# Substitutions in a nanobody against an Imm27 family immunity protein

The nanobody covered a largely nonpolar patch on its target, a bacterial Imm27 family immunity protein. Strands formed the core of this surface, with loops and helical residues around it.

Target sequence: MNIQPDEASIVGTWILQEGKIVSDTACKRIESLVQSELVFVARGKSGWEVLYVDVNDGRYWEQTFPHSEMHGGGPPMLQVIELKDAAHKYELPDR

Starting nanobody: QVQLQESGGGLVQAGGSLRLSCAASGNISDILLMGWYRQAPGKEREFVAAIVIFGNTKYADSVKGRFTISRDNAKNTVYLQMNSLKPEDTAVYYCASSDYEYWGQGTQVTVSS

Computed backbone of the complex, before any changes:
């Protein structure tokens, strides 16, 4: 569902279930949020980092893969990023 | 600082249309997010519509299909076209930019039944 005002990160984890590695509920929530609730703004140079905005409160979120060295890229993470840092990191115009 | 000025509000009968404008002091092609929000008396401010720098839009469920946000970079203006207006759309409408640090003063929309 919608992001709560006091949330600043959502960390996905891969879990072992019946001998298989599967995505946890946070991974699935991240997927749902980026598809329906957050609005795409820009993609990072590598293509692995993506910037979104939550239009309900004007906070910017980036999707990253903190364990990208893992086979398959690892589980995703969504984390709040300040506008100034996002503009610099994603090479967007200053306002 | 970016300065924002809303206009285009007024009194309209239910089923009618209005177009709100948000004029910006700077070049809006450089502004990451422009959004419309509204506040009715005794209620919290709520999201209406937004457009991001590269054109993606989002609408509140209550206005989807009736309202359209657009931008005109040549005029440094963002518009909110409001069709099929209902009494529940009555509110002060505000324009905001980027991380919502800057807001306009608002324009009153009143929809009579």
């Amino acid at each position: 569902m919608n992001i709560q005002p006091d949330e600043a990160s959502i960390v996905g984890t891969w879990i072992l279930q019946e001998g298989k590695i599967v995505s946890d509920t946070a991974c699935k929530r991240i997927e749902s949020l980026v598809q329906s609730e957050l609005v795409f703004v820009a993609r990072g140079k590598s293509g692995w980092e993506v910037l979104y905005v939550d239009v309900n409160d004007g906070r910017y979120w980036e999707q990253t893969f903190p364990h990208s060295e893992m086979h398959g890229g690892g589980p995703p993470m969504l984390q709040v990023i300040e506008l100034k840092d996002a503009a610099h990191k994603y090479e967007l115009p200053d306002r | 600082q970016v300065q924002l000025q809303e206009s285009g509000g007024g009194l309209v009968q239910a089923g009618g249309s209005l177009r709100l404008s948000c004029a910006a002091s700077g070049n809006i092609s450089d502004i990451l997010l422009m959004g419309w929000y509204r506040q009715a008396p005794g209620k919290e401010r709520e999201f209406v519509a937004a457009i991001v720098i590269f054109g993606n839009t989002k609408y509140a469920d209550s206005v989807k299909g009736r309202f359209t946000i657009s931008r005109d970079n040549a005029k440094n203006t963002v518009y909110l076209q409001m069709n099929s207006l209902k009494p529940e759309d009555t509110a002060v409408y505000y324009c905001a930019s980027s991380d919502y640090e800057y807001w306009g003063q608002g324009t009153q929309v009143t929809v009579s039944s």

All structures and binding effects described here were predicted by computation, and none was measured. Residues are numbered sequentially along each chain, without an antibody numbering scheme. Each mutant was made from, and compared with, the best design so far, called the template.

## CDR1 and CDR2 over the strands

The first mutant combined L to I at position 32, V to K at 52 and Y to F at 102, and computed binding fell sharply. No reliable pose emerged. Binder V52 had rested on target V39, so burying a charge there may have been costly.

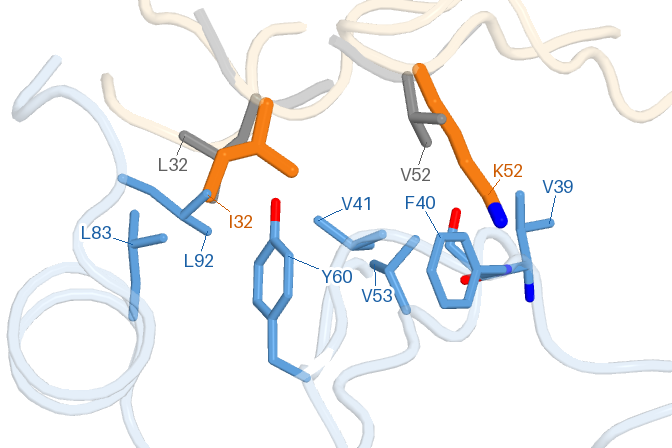
L to I at 32 and V to K at 52, overlaid on the earlier pose near target V39 and Y60, with old side chains gray, new ones orange and target residues blue. Only one of the repeated predictions is pictured each time, with dashes for its possible hydrogen bonds; the text counts only contacts that most of the models share.

Substituting L to M at position 32, N to M at 56, K to Y at 58 and D to N at 99 also sent computed binding far down. Binder N56 and K58 had hydrogen-bonded to the backbone of target F40 and S36, respectively, but the mutant could not be placed confidently enough to identify the cause.

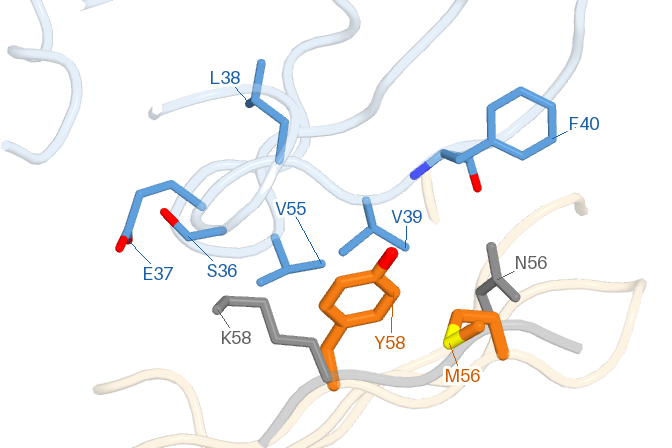
K to Y at 58 and N to M at 56, overlaid on the earlier pose near target S36 and F40.

With L to I at position 32, L to W at 33, N to S at 56 and E to D at 101, computed binding went up, and this mutant became the template. Binder L33 had only grazed target V53, V55 and Y60, whereas the larger tryptophan packed against all three, and S56 preserved the bond to target F40. Better filling of this patch plausibly outweighed a few contacts lost elsewhere, although no substitution was tested alone.

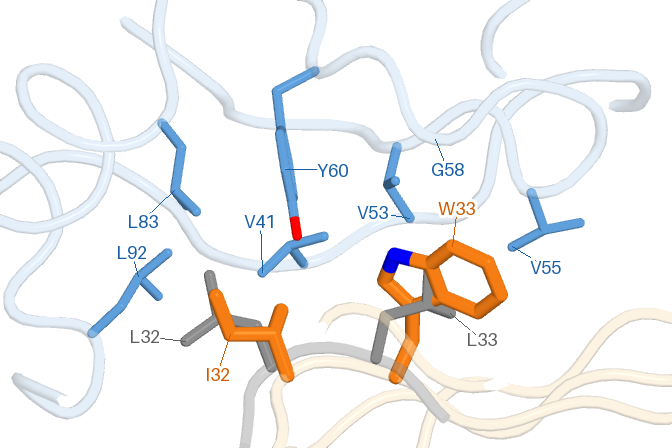
L to I at 32 and L to W at 33, beside target V53, V55, Y60 and L92.

Next, I to T at position 28 and S to G at 98 raised computed binding, and both were kept. Position 28 made no lasting contact, and 98 merely brushed the target before and after. The gain may have been indirect, since contacts shifted elsewhere: binder I32 reached target P93, and binder F54 moved from target A42 to V41.

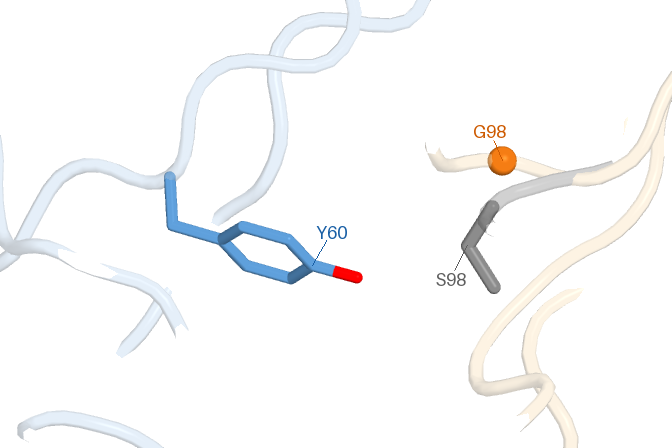
S to G at 98, beside target Y60.

## The rim, from target F40 to the V55 loop and R95

A mutant carrying I to M at position 32, W to T at 33, S to W at 56 and Y to H at 100 showed a steep drop in computed binding. Its pose was uncertain, but threonine was probably too small to replace W33, which had covered target V53 and V55 and hydrogen-bonded to Y60.

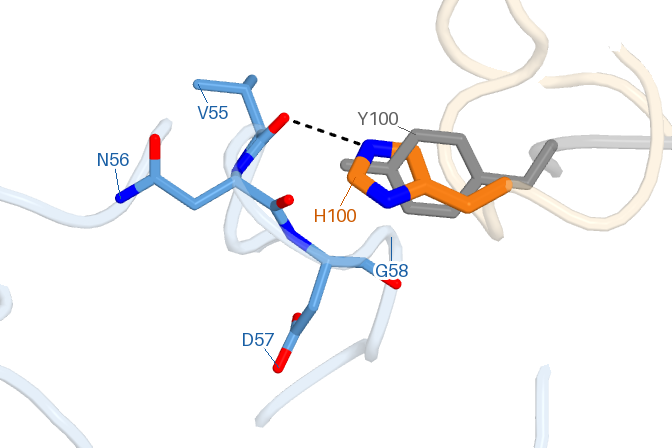
Y to H at 100, beside target V55 to G58.

After D to W at position 30, V to A at 52, G to S at 98 and D to N at 99, computed binding was much lower. Binder W30 lay against target P93 but gave up the aspartate's salt bridge to R95, while the shorter A52 lost its packing against target V41. A backbone hydrogen bond from S98 to target Y60 did not compensate.

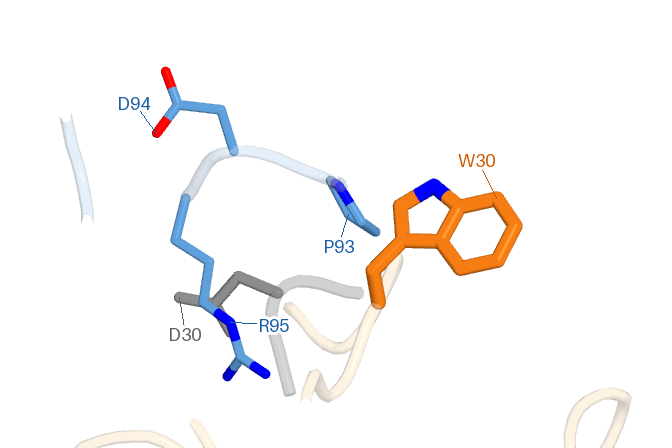
D to W at 30, beside target P93, D94 and R95.

The combination of S to G at position 56, K to A at 58 and Y to E at 100 greatly reduced computed binding. It removed hydrogen bonds to the target backbone at F40, S36 and V55 to D57. Binder E100 and D99 both formed salt bridges with target R95, apparently a poor exchange, perhaps because exposed ion pairs compete with water.

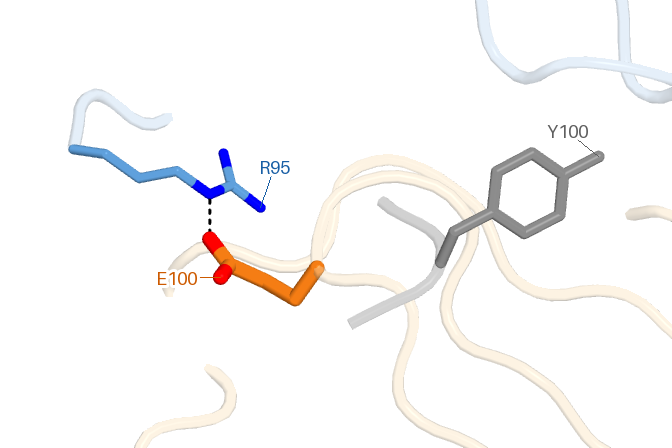
Y to E at 100, beside target R95, with the old binder overlaid on the new pose.

Changing W to F at position 33 and D to E at 99 lowered computed binding. Binder F33 still covered the nonpolar patch, and E99 reached target Y60 and L83. Phenylalanine lacks the indole NH, however, and the lost hydrogen bond to target Y60 may explain the decline.

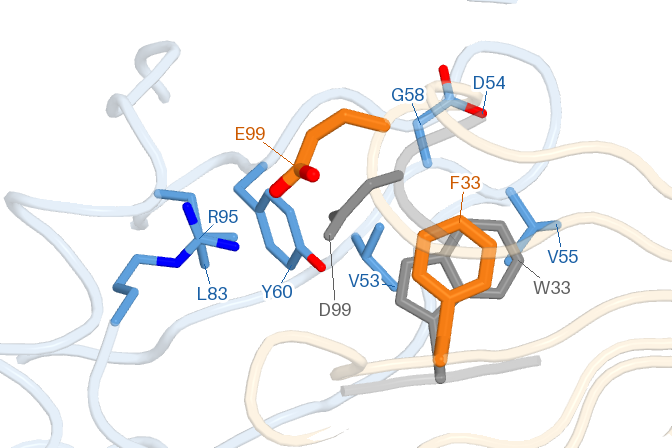
W to F at 33 and D to E at 99, beside target V53, V55, Y60 and L83.

For T to S at positions 28 and 57, K to V at 58 and Y to F at 100, the fall in computed binding was large. Binder V58 and F100 retained much of their predecessors' packing but none of their hydrogen bonds to the target backbone, suggesting that the lysine amine or the tyrosine hydroxyl had been useful.

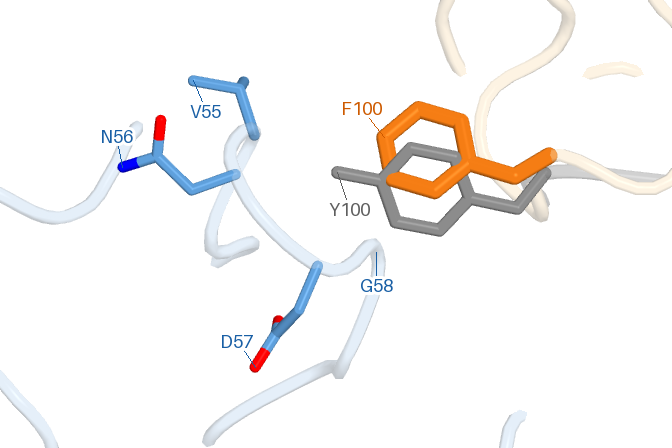
Y to F at 100, beside target V55 to G58.

Pairing S to G at position 56 with Y to D at 100 brought computed binding down. Glycine lost the bond to target F40, and aspartate made no stable contact where tyrosine had lain along the loop, possibly because target D57 repelled it.

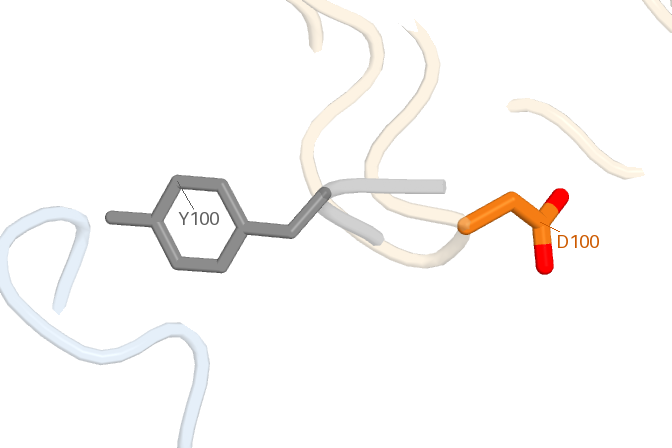
Y to D at 100, with the old binder overlaid on the new pose and no target residue near enough to draw.

With S to R at position 29 and S to Y at 56, computed binding dropped steeply. Binder R29 gained a backbone hydrogen bond to target R95, but Y56 leaned on target F40 without bonding to it. The bulky ring may have shifted the binder, since its I32 also left target L92 and P93.

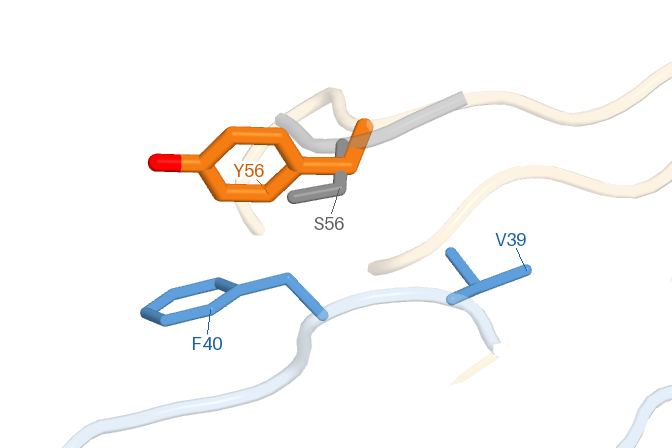
S to Y at 56, beside target V39 and F40.

The substitutions S to N at position 29, D to A at 30, I to N at 53 and Y to D at 100 decreased computed binding. Binder D99 took over the salt bridge to target R95 from D30, but the polar N53 lost contact with target P93, and D100 again left the V55 loop uncovered.

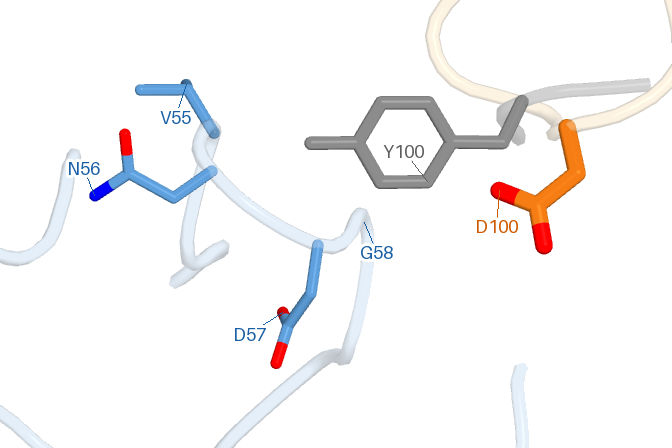
Y to D at 100, beside target V55 to G58.

When F to Y at position 54, S to R at 56 and G to E at 98 were combined, computed binding went far down. Binder F54 had packed against target V41 and L92, whereas tyrosine only skimmed V41, its hydroxyl perhaps unsuited to these nonpolar neighbors. R56 lost the bond to target F40, and a salt bridge from E98 to target R95 did not offset these losses.

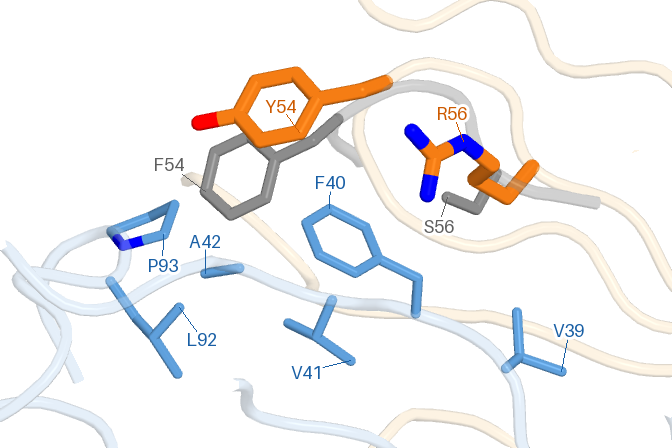
F to Y at 54 and S to R at 56, beside target F40, V41 and L92.

Introducing D to M at position 30, A to V at 50 and S to V at 56 cut computed binding heavily. Binder V50 added contact with target V39, but methionine could not form the salt bridge to R95, and V56 had no hydroxyl for target F40. Every mutant replacing S56 had fared worse, though always alongside other substitutions.

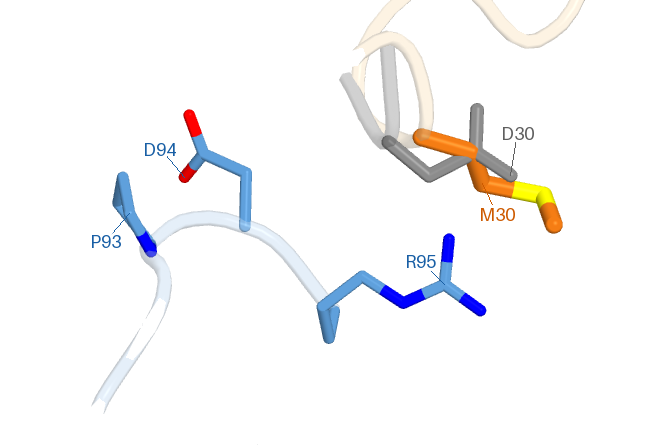
D to M at 30, beside target P93, D94 and R95.

## CDR3 and CDR1 around target Y60 and L83

The next mutant carried G to T at position 98, D to E at 99 and Y to L at 100; computed binding rose, and it became the template. The backbone of T98 hydrogen-bonded to target Y60, and the longer E99 packed against target L83. L100 gave up the tyrosine's hydrogen bonds but stayed against target D57 and G58. Both E99 and a backbone bond from position 98 had appeared in poorer mutants, so the benefit may have depended on the combination.

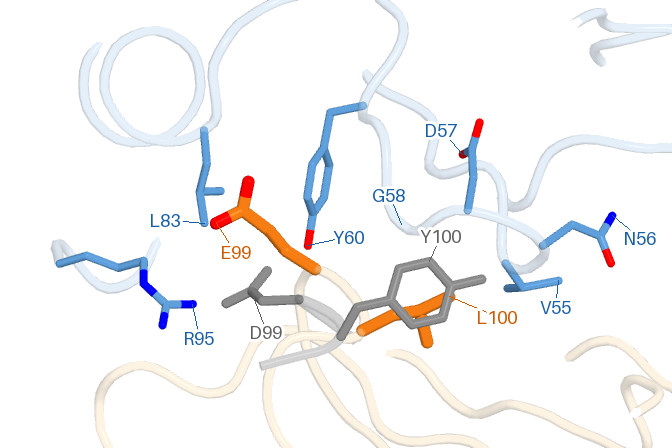
Y to L at 100 and D to E at 99, beside target D57, G58, Y60 and L83.

On this template, D to K at position 30, E to F at 99, L to K at 100 and D to E at 101 drove computed binding sharply down. Binder F99 still touched target L83, but K100 left the loop and T98 lost its bond to target Y60, suggesting that CDR3 had been unseated.

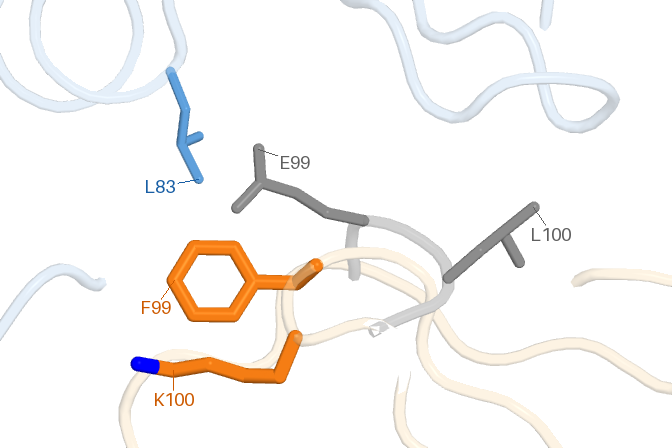
L to K at 100 and E to F at 99, beside target L83, with the old binder overlaid on the new pose.

Combining D to K at position 30 with I to Y at 31 reduced computed binding. Lysine placed a positive charge near target R95, a likely repulsion. Binder Y31 found no lasting contact, and the bond from T98 to target Y60 was again absent.

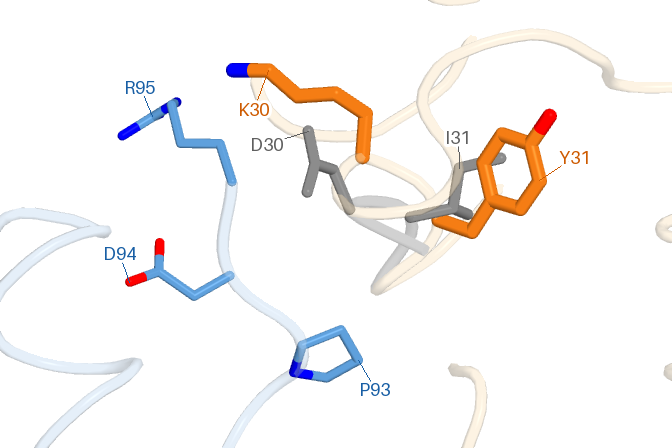
D to K at 30 and I to Y at 31, beside target P93, D94 and R95.

After I to L at position 32 and L to Q at 100, computed binding fell a long way. Glutamine traded packing against target D57 and G58 for a hydrogen bond to the V55 backbone, while binder L32 touched more of the target than isoleucine had. These contacts did not readily explain so large a loss.

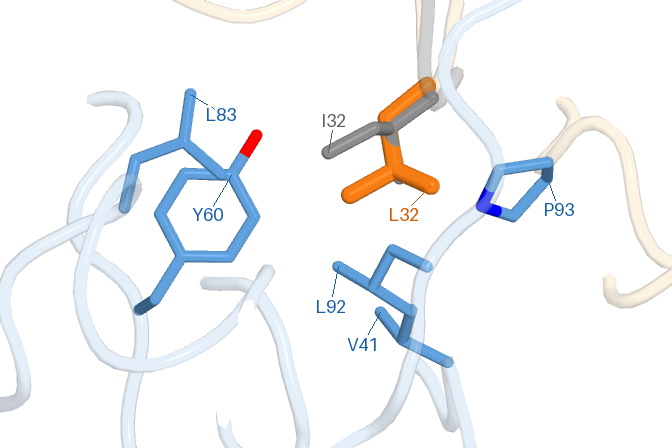
I to L at 32, beside target V41, Y60 and L92.

Together, I to L at position 32, W to F at 33, F to V at 54 and E to V at 99 moved computed binding down. F33 lacked the hydrogen bond to target Y60, V54 touched target F40 instead of V41 and L92, and V99 exchanged target L83 for Y60. The smaller side chains probably fitted the surface less well.

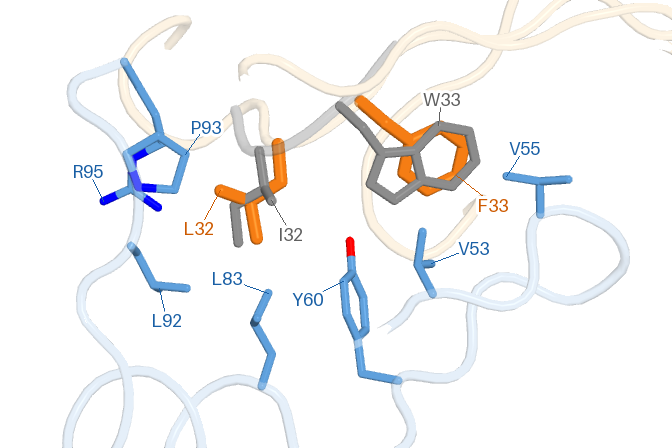
I to L at 32 and W to F at 33, beside target V53, V55, Y60 and L83.

## The interface as a whole

The best design was the template carrying T28, I32, W33, S56, T98, E99, L100 and D101. Its computed binding was far above that of the starting nanobody, and its interface was predicted with confidence.

Final nanobody: QVQLQESGGGLVQAGGSLRLSCAASGNTSDIIWMGWYRQAPGKEREFVAAIVIFGSTKYADSVKGRFTISRDNAKNTVYLQMNSLKPEDTAVYYCASTELDYWGQGTQVTVSS

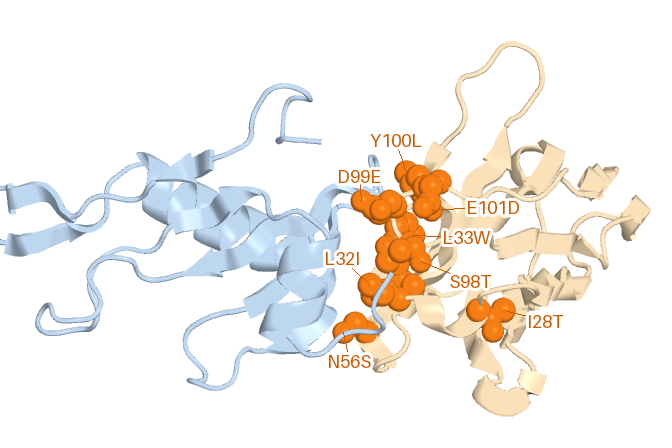
The final complex, with the target pale blue, the binder pale orange and side chains that differ from the start as orange spheres.

The predictions favored a nonpolar center secured by hydrogen bonds. Tryptophan at binder position 33 covered target V53 and V55 while bonding to Y60, and framework Y37 and F47 also engaged target V55. Hydrophobic I32, V52, I53 and F54 covered target V41, L92 and P93. At the rim, a small hydroxyl side chain at 56 and lysine at 58 bonded to the target backbone. In CDR3, the preferred set was T98, E99 and L100, against target Y60, L83 and D57 to G58.

The predictions disfavored mutants that replaced S56 or K58, shrank the side chains at 33, 52 or 54, charged position 100, or put lysine at 30 near target R95. New salt bridges to R95 never made up for contacts lost elsewhere. Because every mutant carried several substitutions, these preferences remained inferences from combinations.